# Mutating a nanobody against a bacterial MmcQ/YjbR family protein

The target is a bacterial DNA-binding protein of the MmcQ/YjbR family, and the sequence used may represent a single domain.

Target sequence: MDLERARRFALSLPEAAEAPHFNYTSFRVAGKIFATAPPEGTHLHVFVDEEQREAALAIEPGFLEKLHWGKQVLGLRVTLAKAKPKFVESLLRQAWARKAPKRLL

Starting nanobody (VHH): QVQLVESGGGSVQAGGSLRLSCAASGNVRGIAIFGWFRQAPGKEREGVAALDLNYGTTYYADSVKGRFTVSLDNAKNTVYLQMNSLKPEDTALYYCAAPVIHFPDGGNDFDFKDYWGQGTQVTVSA

Predicted structure:
């Protein structure tokens, strides 16, 4: 899939918004980041929890890896060129749900 | 808390070079990206360069590609911006910044808090 498809899906989620975050594009709900995109357009960073991360890595190790932030692991790094669109869209929904206000769930 | 301190600004003639430094102190373990930004008088602040410490990728604005280089000295927690072939339009207040992860509710959820330096002035005369 490409970044534009991932972007359109992320912004289709309730109250999702796009804003710059340093060199990255960020996707936010209620001001909180649930995903980012580095500027090269080759990867997507999706902030899911450990359970969601490990389950996804077991199913689709071909285009997913752990997302590192210093010594922390914050979710998944997606290689977009290899990614299955519906799987990534499911990850984006999961990440959005972790940050969304309860009234949206 | 993180503190960022820029240095190395000054006045040069067009075609000259300067090297900016950004020294990080405090809880630097939460830093994975350093960014350089600039703001010219009457303009919006814009991103100039960035370095991703985990994936090794760099970013450069189109206006500075091939002239500016970002680098890191891990031992000193210091990021540099080497600025070559400077032009009058590079005149601006230059800032470094870093997003730092923190856990406001004790580690179950996280957020980013952005830290900014005070800025260092770069002036390029024709």
């Amino acid at each position: 899939m490409d970044l534009e498809r991932a972007r359109r899906f992320a912004l289709s989620l309730p109250e999702a918004a796009e804003a710059p975050h340093f060199n990255y594009t960020s996707f936010r709900v209620a001001g909180k980041i649930f995903a980012t995109a580095p500027p090269e357009g080759t990867h997507l960073h999706v902030f899911v929890d450990e359970e969601q991360r490990e389950a996804a890595l077991a199913i689709e190790p071909g285009f997913l890896e752990k997302l590192h932030w210093g010594k922390q692991v914050l979710g998944l790094r997606v290689t977009l060129a290899k990614a299955k669109p519906k799987f990534v869209e499911s990850l984006l929904r999961q990440a959005w749900a972790r940050k969304a206000p309860k009234r949206l769930l | 808390q993180v503190q960022l301190v820029e240095s190395g600004g000054g006045s040069v003639q067009a075609g000259g070079s300067l090297r900016l430094s950004c020294a990080a102190s405090g809880n630097v373990r939460g830093i994975a990206i350093f960014g350089w930004f600039r703001q010219a008088p009457g303009k919006e602040r814009e991103g100039v360069a960035a370095l991703d410490l985990n994936y090794g990728t760099t970013y450069y604005a189109d206006s500075v590609k091939g002239r500016f280089t970002v680098s890191l000295d891990n031992a000193k927690n210091t990021v540099y911006l080497q600025m070559n072939s400077l032009k009058p339009e590079d005149t601006a207040l230059y800032y470094c910044a870093a997003p730092v992860i923190h856990f406001p509710d004790g580690g179950n959820d996280f957020d980013f808090k952005d830290y900014w330096g005070q800025g260092t002035q770069v002036t390029v005369s024709a």

The site spans strands bearing target H21, Y24, I33, H45, W69 and L74, loops bearing F22, N23 and F47, and helical R98 and K99. Both chains are numbered sequentially, without an antibody scheme. All structures and effects on binding described here come from prediction, not from experiment. Each step mutates the parent, meaning the best nanobody design so far.

## 1. F110E

F110E, in CDR3, is computed to be neutral, so the parent stays. The phenylalanine lies against target F47 and L74, whereas glutamate forms salt bridges with target R98 and K99 and keeps the backbone hydrogen bond to K99. Binder D109 loses its own bridge to K99. The new charge pairing may simply offset these losses.

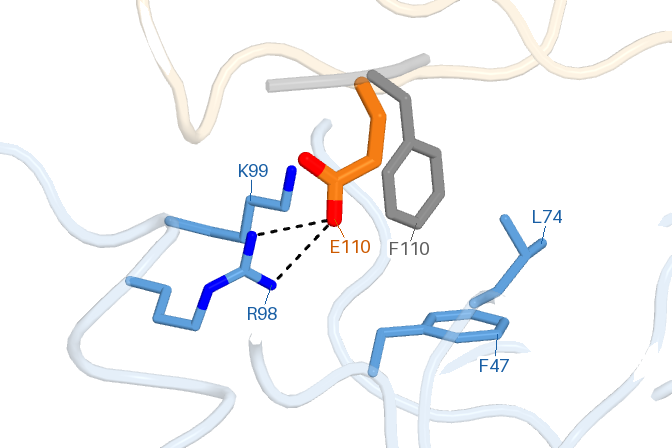
F110E with target F47, L74, R98 and K99, showing the old side chain in gray, the new one in orange and target residues in blue. These views use one predicted model apiece and draw its polar contacts as dashes; only those that persist from model to model count as bonds in the text.

## 2. G35A

The CDR1 mutation G35A makes no computed difference and is not kept. Glycine only grazes target F22, and the added methyl group reaches the ring. There appears to be room for it, but little to gain.

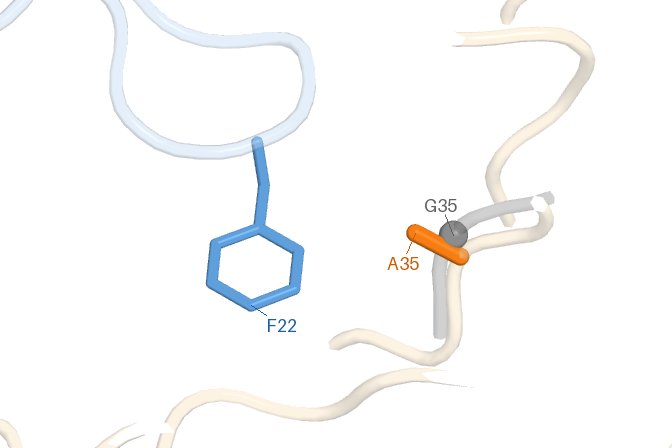
G35A beside target F22.

## 3. D114H

D114H, in CDR3, is also computed to be neutral and is set aside. Both side chains rest against target F22, and binder N54 gains a hydrogen bond to the backbone of target H68. The negative charge at 114 seems dispensable in this parent.

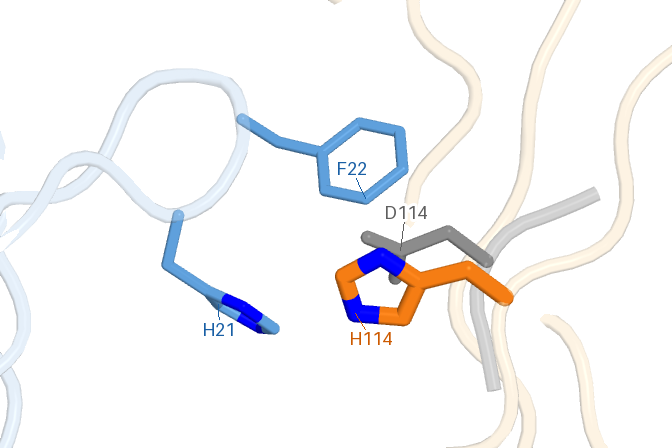
D114H with target H21 and F22.

## 4. N54H + P99L + D114Y

N54H + P99L + D114Y is computed to be unfavorable and is dropped. In CDR2, H54 hydrogen-bonds to the backbone of target H68 instead of G70 and touches W69. In CDR3, Y114 adds hydrogen bonds to target H21 and R28, while L99 loses proline's contact with W69. Binder G30 and I33 also lose W69, so a looser hold on this tryptophan may outweigh the gains, although no single mutation can be blamed.

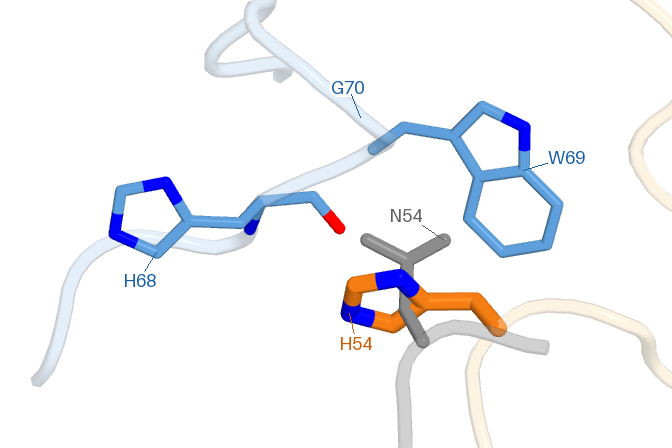
N54H with target H68, W69 and G70.

## 5. F110Y

For F110Y, the computed effect is negligible, and the parent remains. Tyrosine preserves the ring contacts with target F47 and L74 and adds hydrogen bonds to the backbone of V48 and L74, while binder F112 loses target H21. The hydroxyl may only recover the cost of leaving water.

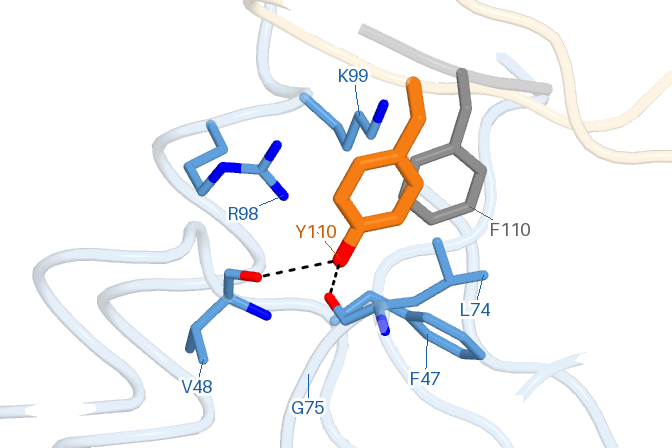
F110Y with target F47, V48, L74 and K99.

## 6. I33E

I33E, in CDR1, is computed to be neutral and is not adopted. Glutamate keeps isoleucine's contacts with target F22, Y24 and W69 and adds a hydrogen bond to Y24. Binder D52 loses its bond to that tyrosine, which suggests that one acidic partner merely replaces another.

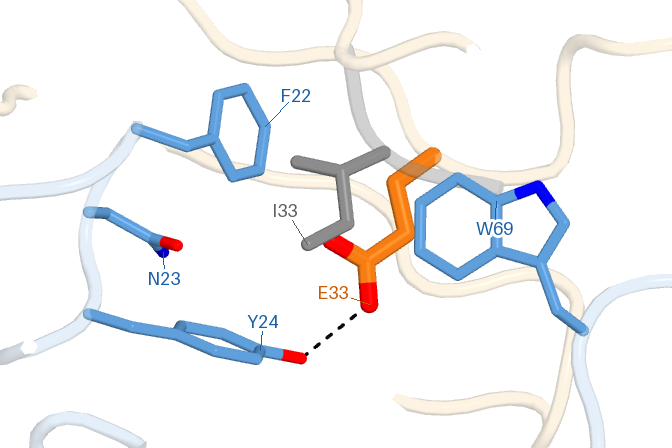
I33E among target F22, N23, Y24 and W69.

## 7. Y59H + F112L

Y59H + F112L is computed to be favorable and becomes the parent. In CDR2, H59 keeps tyrosine's contact with target N23 and also reaches P39. In CDR3, the smaller L112 gives up target H21 and I33 but stays against F47, W69 and L74. The backbone of binder P99 gains a hydrogen bond to W69, and binder D52 fits closer to target Y24. Either mutation could be responsible.

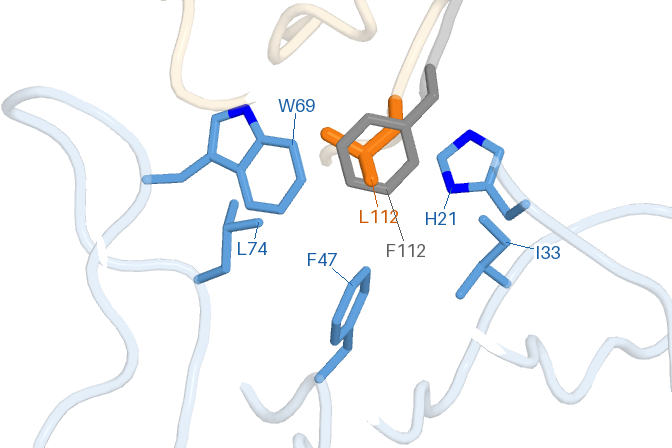
F112L with target H21, I33, F47, W69 and L74.

## 8. I101Y + F110K

The CDR3 pair I101Y + F110K is computed to be unfavorable and is discarded. Isoleucine touches target W69, Q72 and L74, but tyrosine retains only L74. K110 keeps the backbone bond to target K99 and loses F47 and L74. Unlike the glutamate of step 1, lysine cannot compensate by pairing with target R98 and K99, and may be repelled by them. Both mutations plausibly contribute.

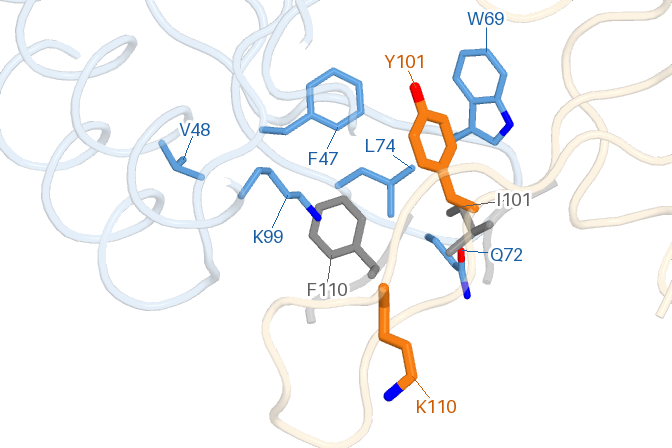
I101Y + F110K with target F47, W69, Q72, L74 and K99.

## 9. P99A + L112F

P99A + L112F yields no computed change, leaving the parent in place. Alanine keeps target F22 but loses proline's contacts with H21 and W69. The restored F112 touches target H21, I33 and F47, leaving W69 and L74. Leucine at 112 is therefore not essential, at least alongside A99.

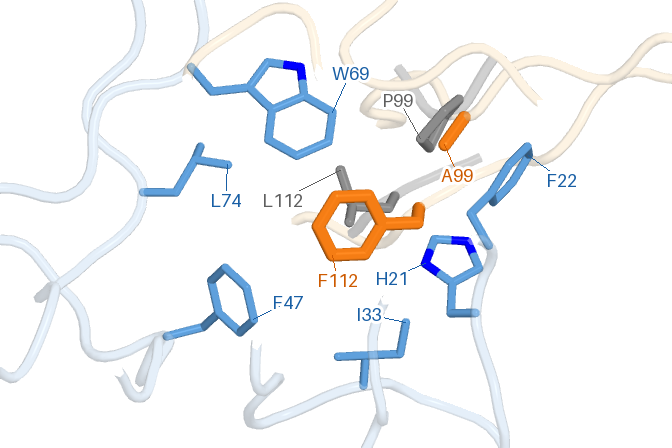
P99A + L112F with target H21, F22, I33, F47, W69 and L74.

## 10. A32D + G35I + I101V

A32D + G35I + I101V is computed to be strongly unfavorable and is rejected. The variant cannot be placed reliably on the target, so its contacts are unknown. Judging from the parent, D32 could put a charge against target W69, I35 could crowd F22, and V101 could fall short of W69, Q72 and L74.

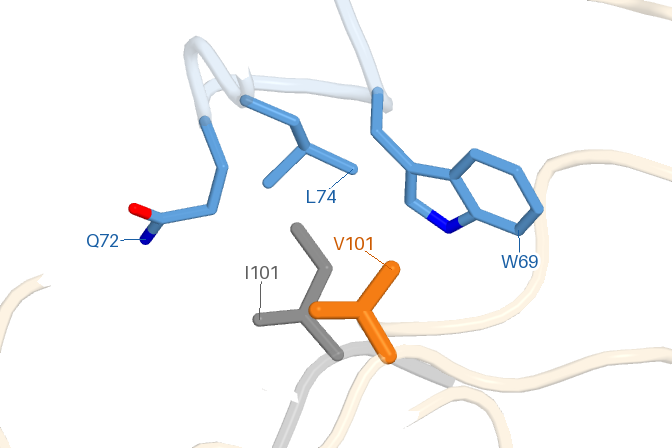
I101V with target W69, Q72 and L74.

## 11. Y55K + D109R

With Y55K + D109R, the computed effect is strongly unfavorable, and the parent stands. No dependable binding geometry emerges. In the parent, CDR2 residue Y55 lies against target H45, L67, H68 and R77, and D109 pairs with target K99. Each mutation would bring positive charge toward a basic residue, making repulsion a plausible cause.

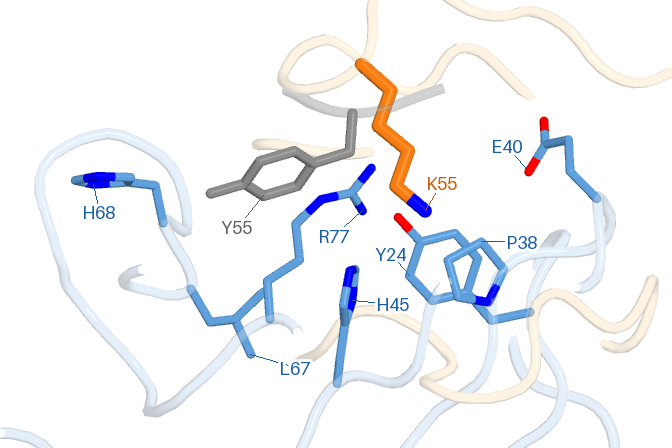
Y55K, laid onto the parent's pose, with target H45, L67, H68 and R77.

## 12. A32Q + Y55H + D114S

A32Q + Y55H + D114S is computed to be strongly unfavorable and is not retained. The model cannot settle on a placement. Q32 adds polar bulk where alanine meets target W69, H55 offers target L67 a smaller, more polar ring, and S114 replaces an aspartate that now hydrogen-bonds to target H21. Their individual effects cannot be separated.

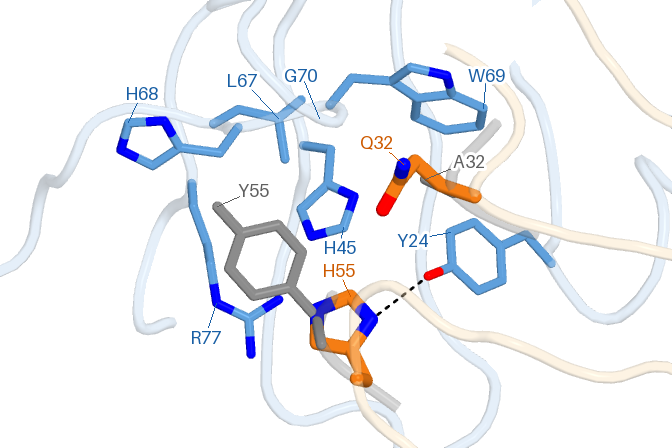
A32Q + Y55H with target H45, L67, H68, W69 and R77.

## 13. D52T + Y55L + L112W

The combination D52T + Y55L + L112W is computed to be unfavorable, so the parent is unchanged. T52 loses aspartate's hydrogen bond to target Y24, and L55 holds none of tyrosine's contacts consistently. W112 spans target H21, I33, F47, W69 and L74, although binder P99 loses its backbone bond to W69. Broader coverage by CDR3 apparently cannot make up for a weakened CDR2.

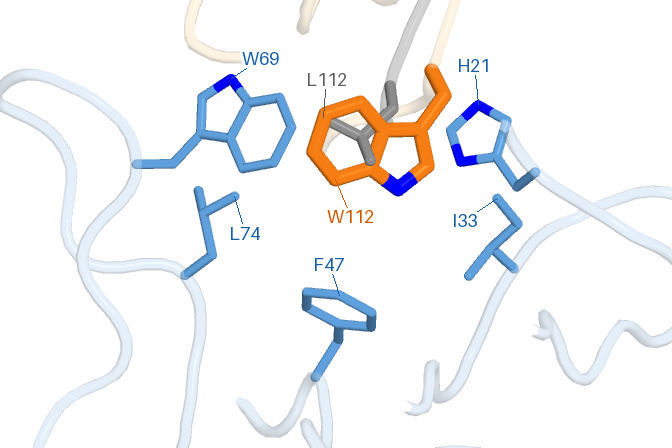
L112W with target H21, I33, F47, W69 and L74.

## 14. P99A + P104Y + L112F

P99A + P104Y + L112F is computed to be favorable, and all three mutations carry forward. A99 and F112 make the same contacts as in step 9. P104 has no consistent target partner, whereas Y104 hydrogen-bonds to target K99, and neighboring binder F103 gains target L74. Because this variant differs from the neutral one of step 9 only by P104Y, that mutation accounts for the gain in this background. The new bond may be the reason, as may removing proline's constraint on the loop.

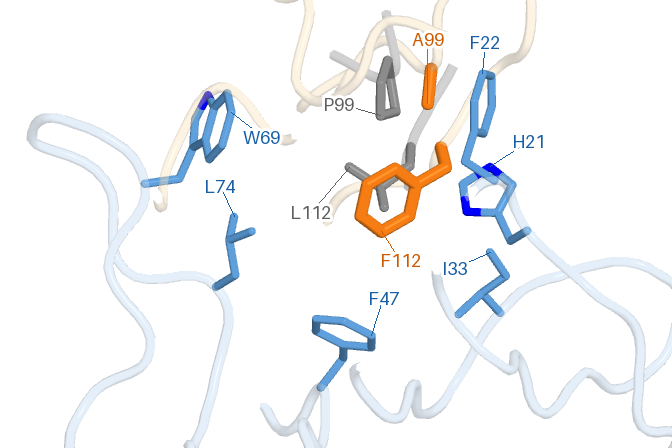
P99A + L112F with target H21, F22, I33, F47, W69 and L74.

## 15. A99S + I101G

A99S + I101G is computed to be strongly unfavorable and is abandoned. Serine keeps target F22 and adds a hydrogen bond to H21, but glycine loses L74 and only brushes W69. Binder Y104 loses its bond to target K99, and binder D111 loses salt bridges to target K32 and K99. These wider losses suggest that CDR3 rearranges, perhaps because glycine removes a hydrophobic support and adds flexibility.

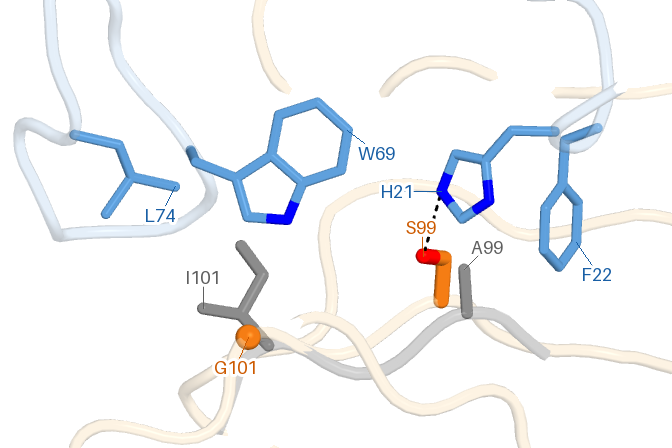
A99S + I101G with target H21, F22, W69 and L74.

## 16. Y55F

Y55F alone is computed to be favorable and gives the next parent. At this point Y55 touches only target H45, whereas phenylalanine reaches H45, L67 and R77. Binder D111 also sits closer to target K32. Removing the hydroxyl probably lets the ring settle against leucine and the flat faces of histidine and arginine.

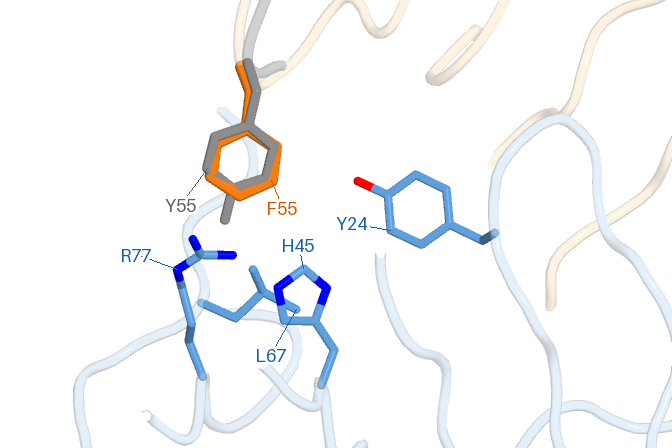
Y55F with target Y24, H45, L67 and R77.

## 17. G35R + F55Y + F112I

For G35R + F55Y + F112I, the computed effect is strongly unfavorable, and the parent is kept. R35 hydrogen-bonds to target N23. Y55 bonds to the backbone of target H68 but loses H45 and L67, while I112 trades target H21 and F47 for W69. The nanobody shifts, breaking the contacts of binder I33, A50 and D52 with target F22, N23 and Y24, respectively. Arginine may be too large for position 35, though it is not tested alone.

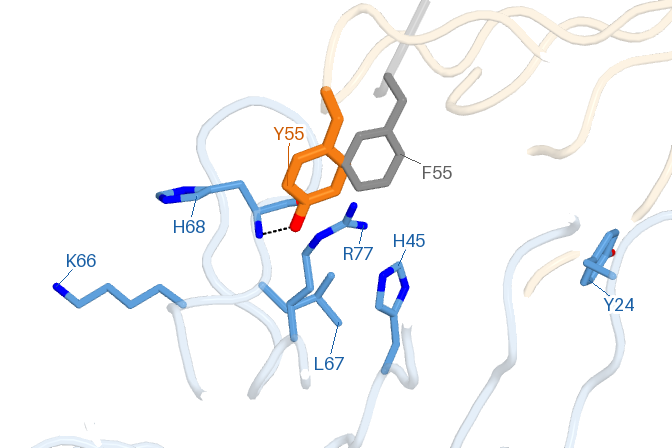
F55Y with target Y24, H45, L67, H68 and R77.

## Final design and what the target favors

The best design is that of step 16, carrying Y55F + Y59H + P99A + P104Y, with position 112 back to its original phenylalanine. It is computed to be far more favorable than the start, and its interface is predicted with confidence.

Final sequence: QVQLVESGGGSVQAGGSLRLSCAASGNVRGIAIFGWFRQAPGKEREGVAALDLNFGTTHYADSVKGRFTVSLDNAKNTVYLQMNSLKPEDTALYYCAAAVIHFYDGGNDFDFKDYWGQGTQVTVSA

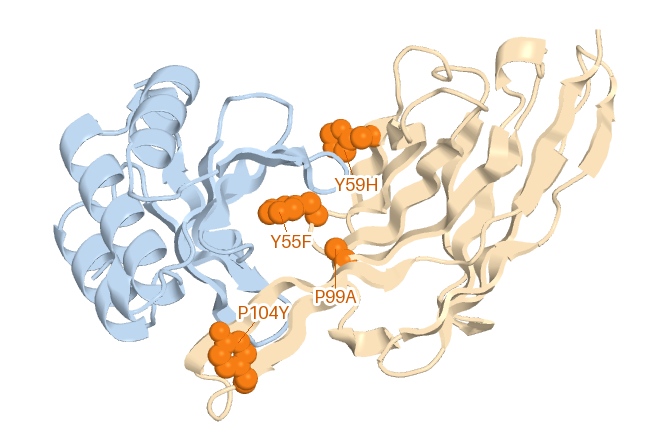
The final complex, with the target in pale blue, the binder in pale orange and side chains that differ from the start as orange spheres.

The predictions favor hydrophobic cover for target F47, W69 and L74, supplied by binder I101, F103, F110 and F112. Leucine is also accommodated at 112, and tyrosine or glutamate at 110. Every variant replacing I101 is computed to be unfavorable, although each carries other mutations. Beside these residues, target K32, R98 and K99 suit acidic or hydrogen-bonding partners, provided by binder D109, D111 and Y104.

In CDR2, the predictions favor phenylalanine at 55 against target H45, L67 and R77. The best design also keeps binder D52 bonded to target Y24 and places H59 against target N23 and P39. Target F22 is enclosed by binder I33, F37, A97 and A99.

On the evidence of combined mutations, the changes to avoid are positive charge at binder 55, 109 or 110, large side chains at 35, polar replacements for A32 and loss of the ring at 55. An added hydrogen bond often brings no predicted benefit when it displaces an existing contact.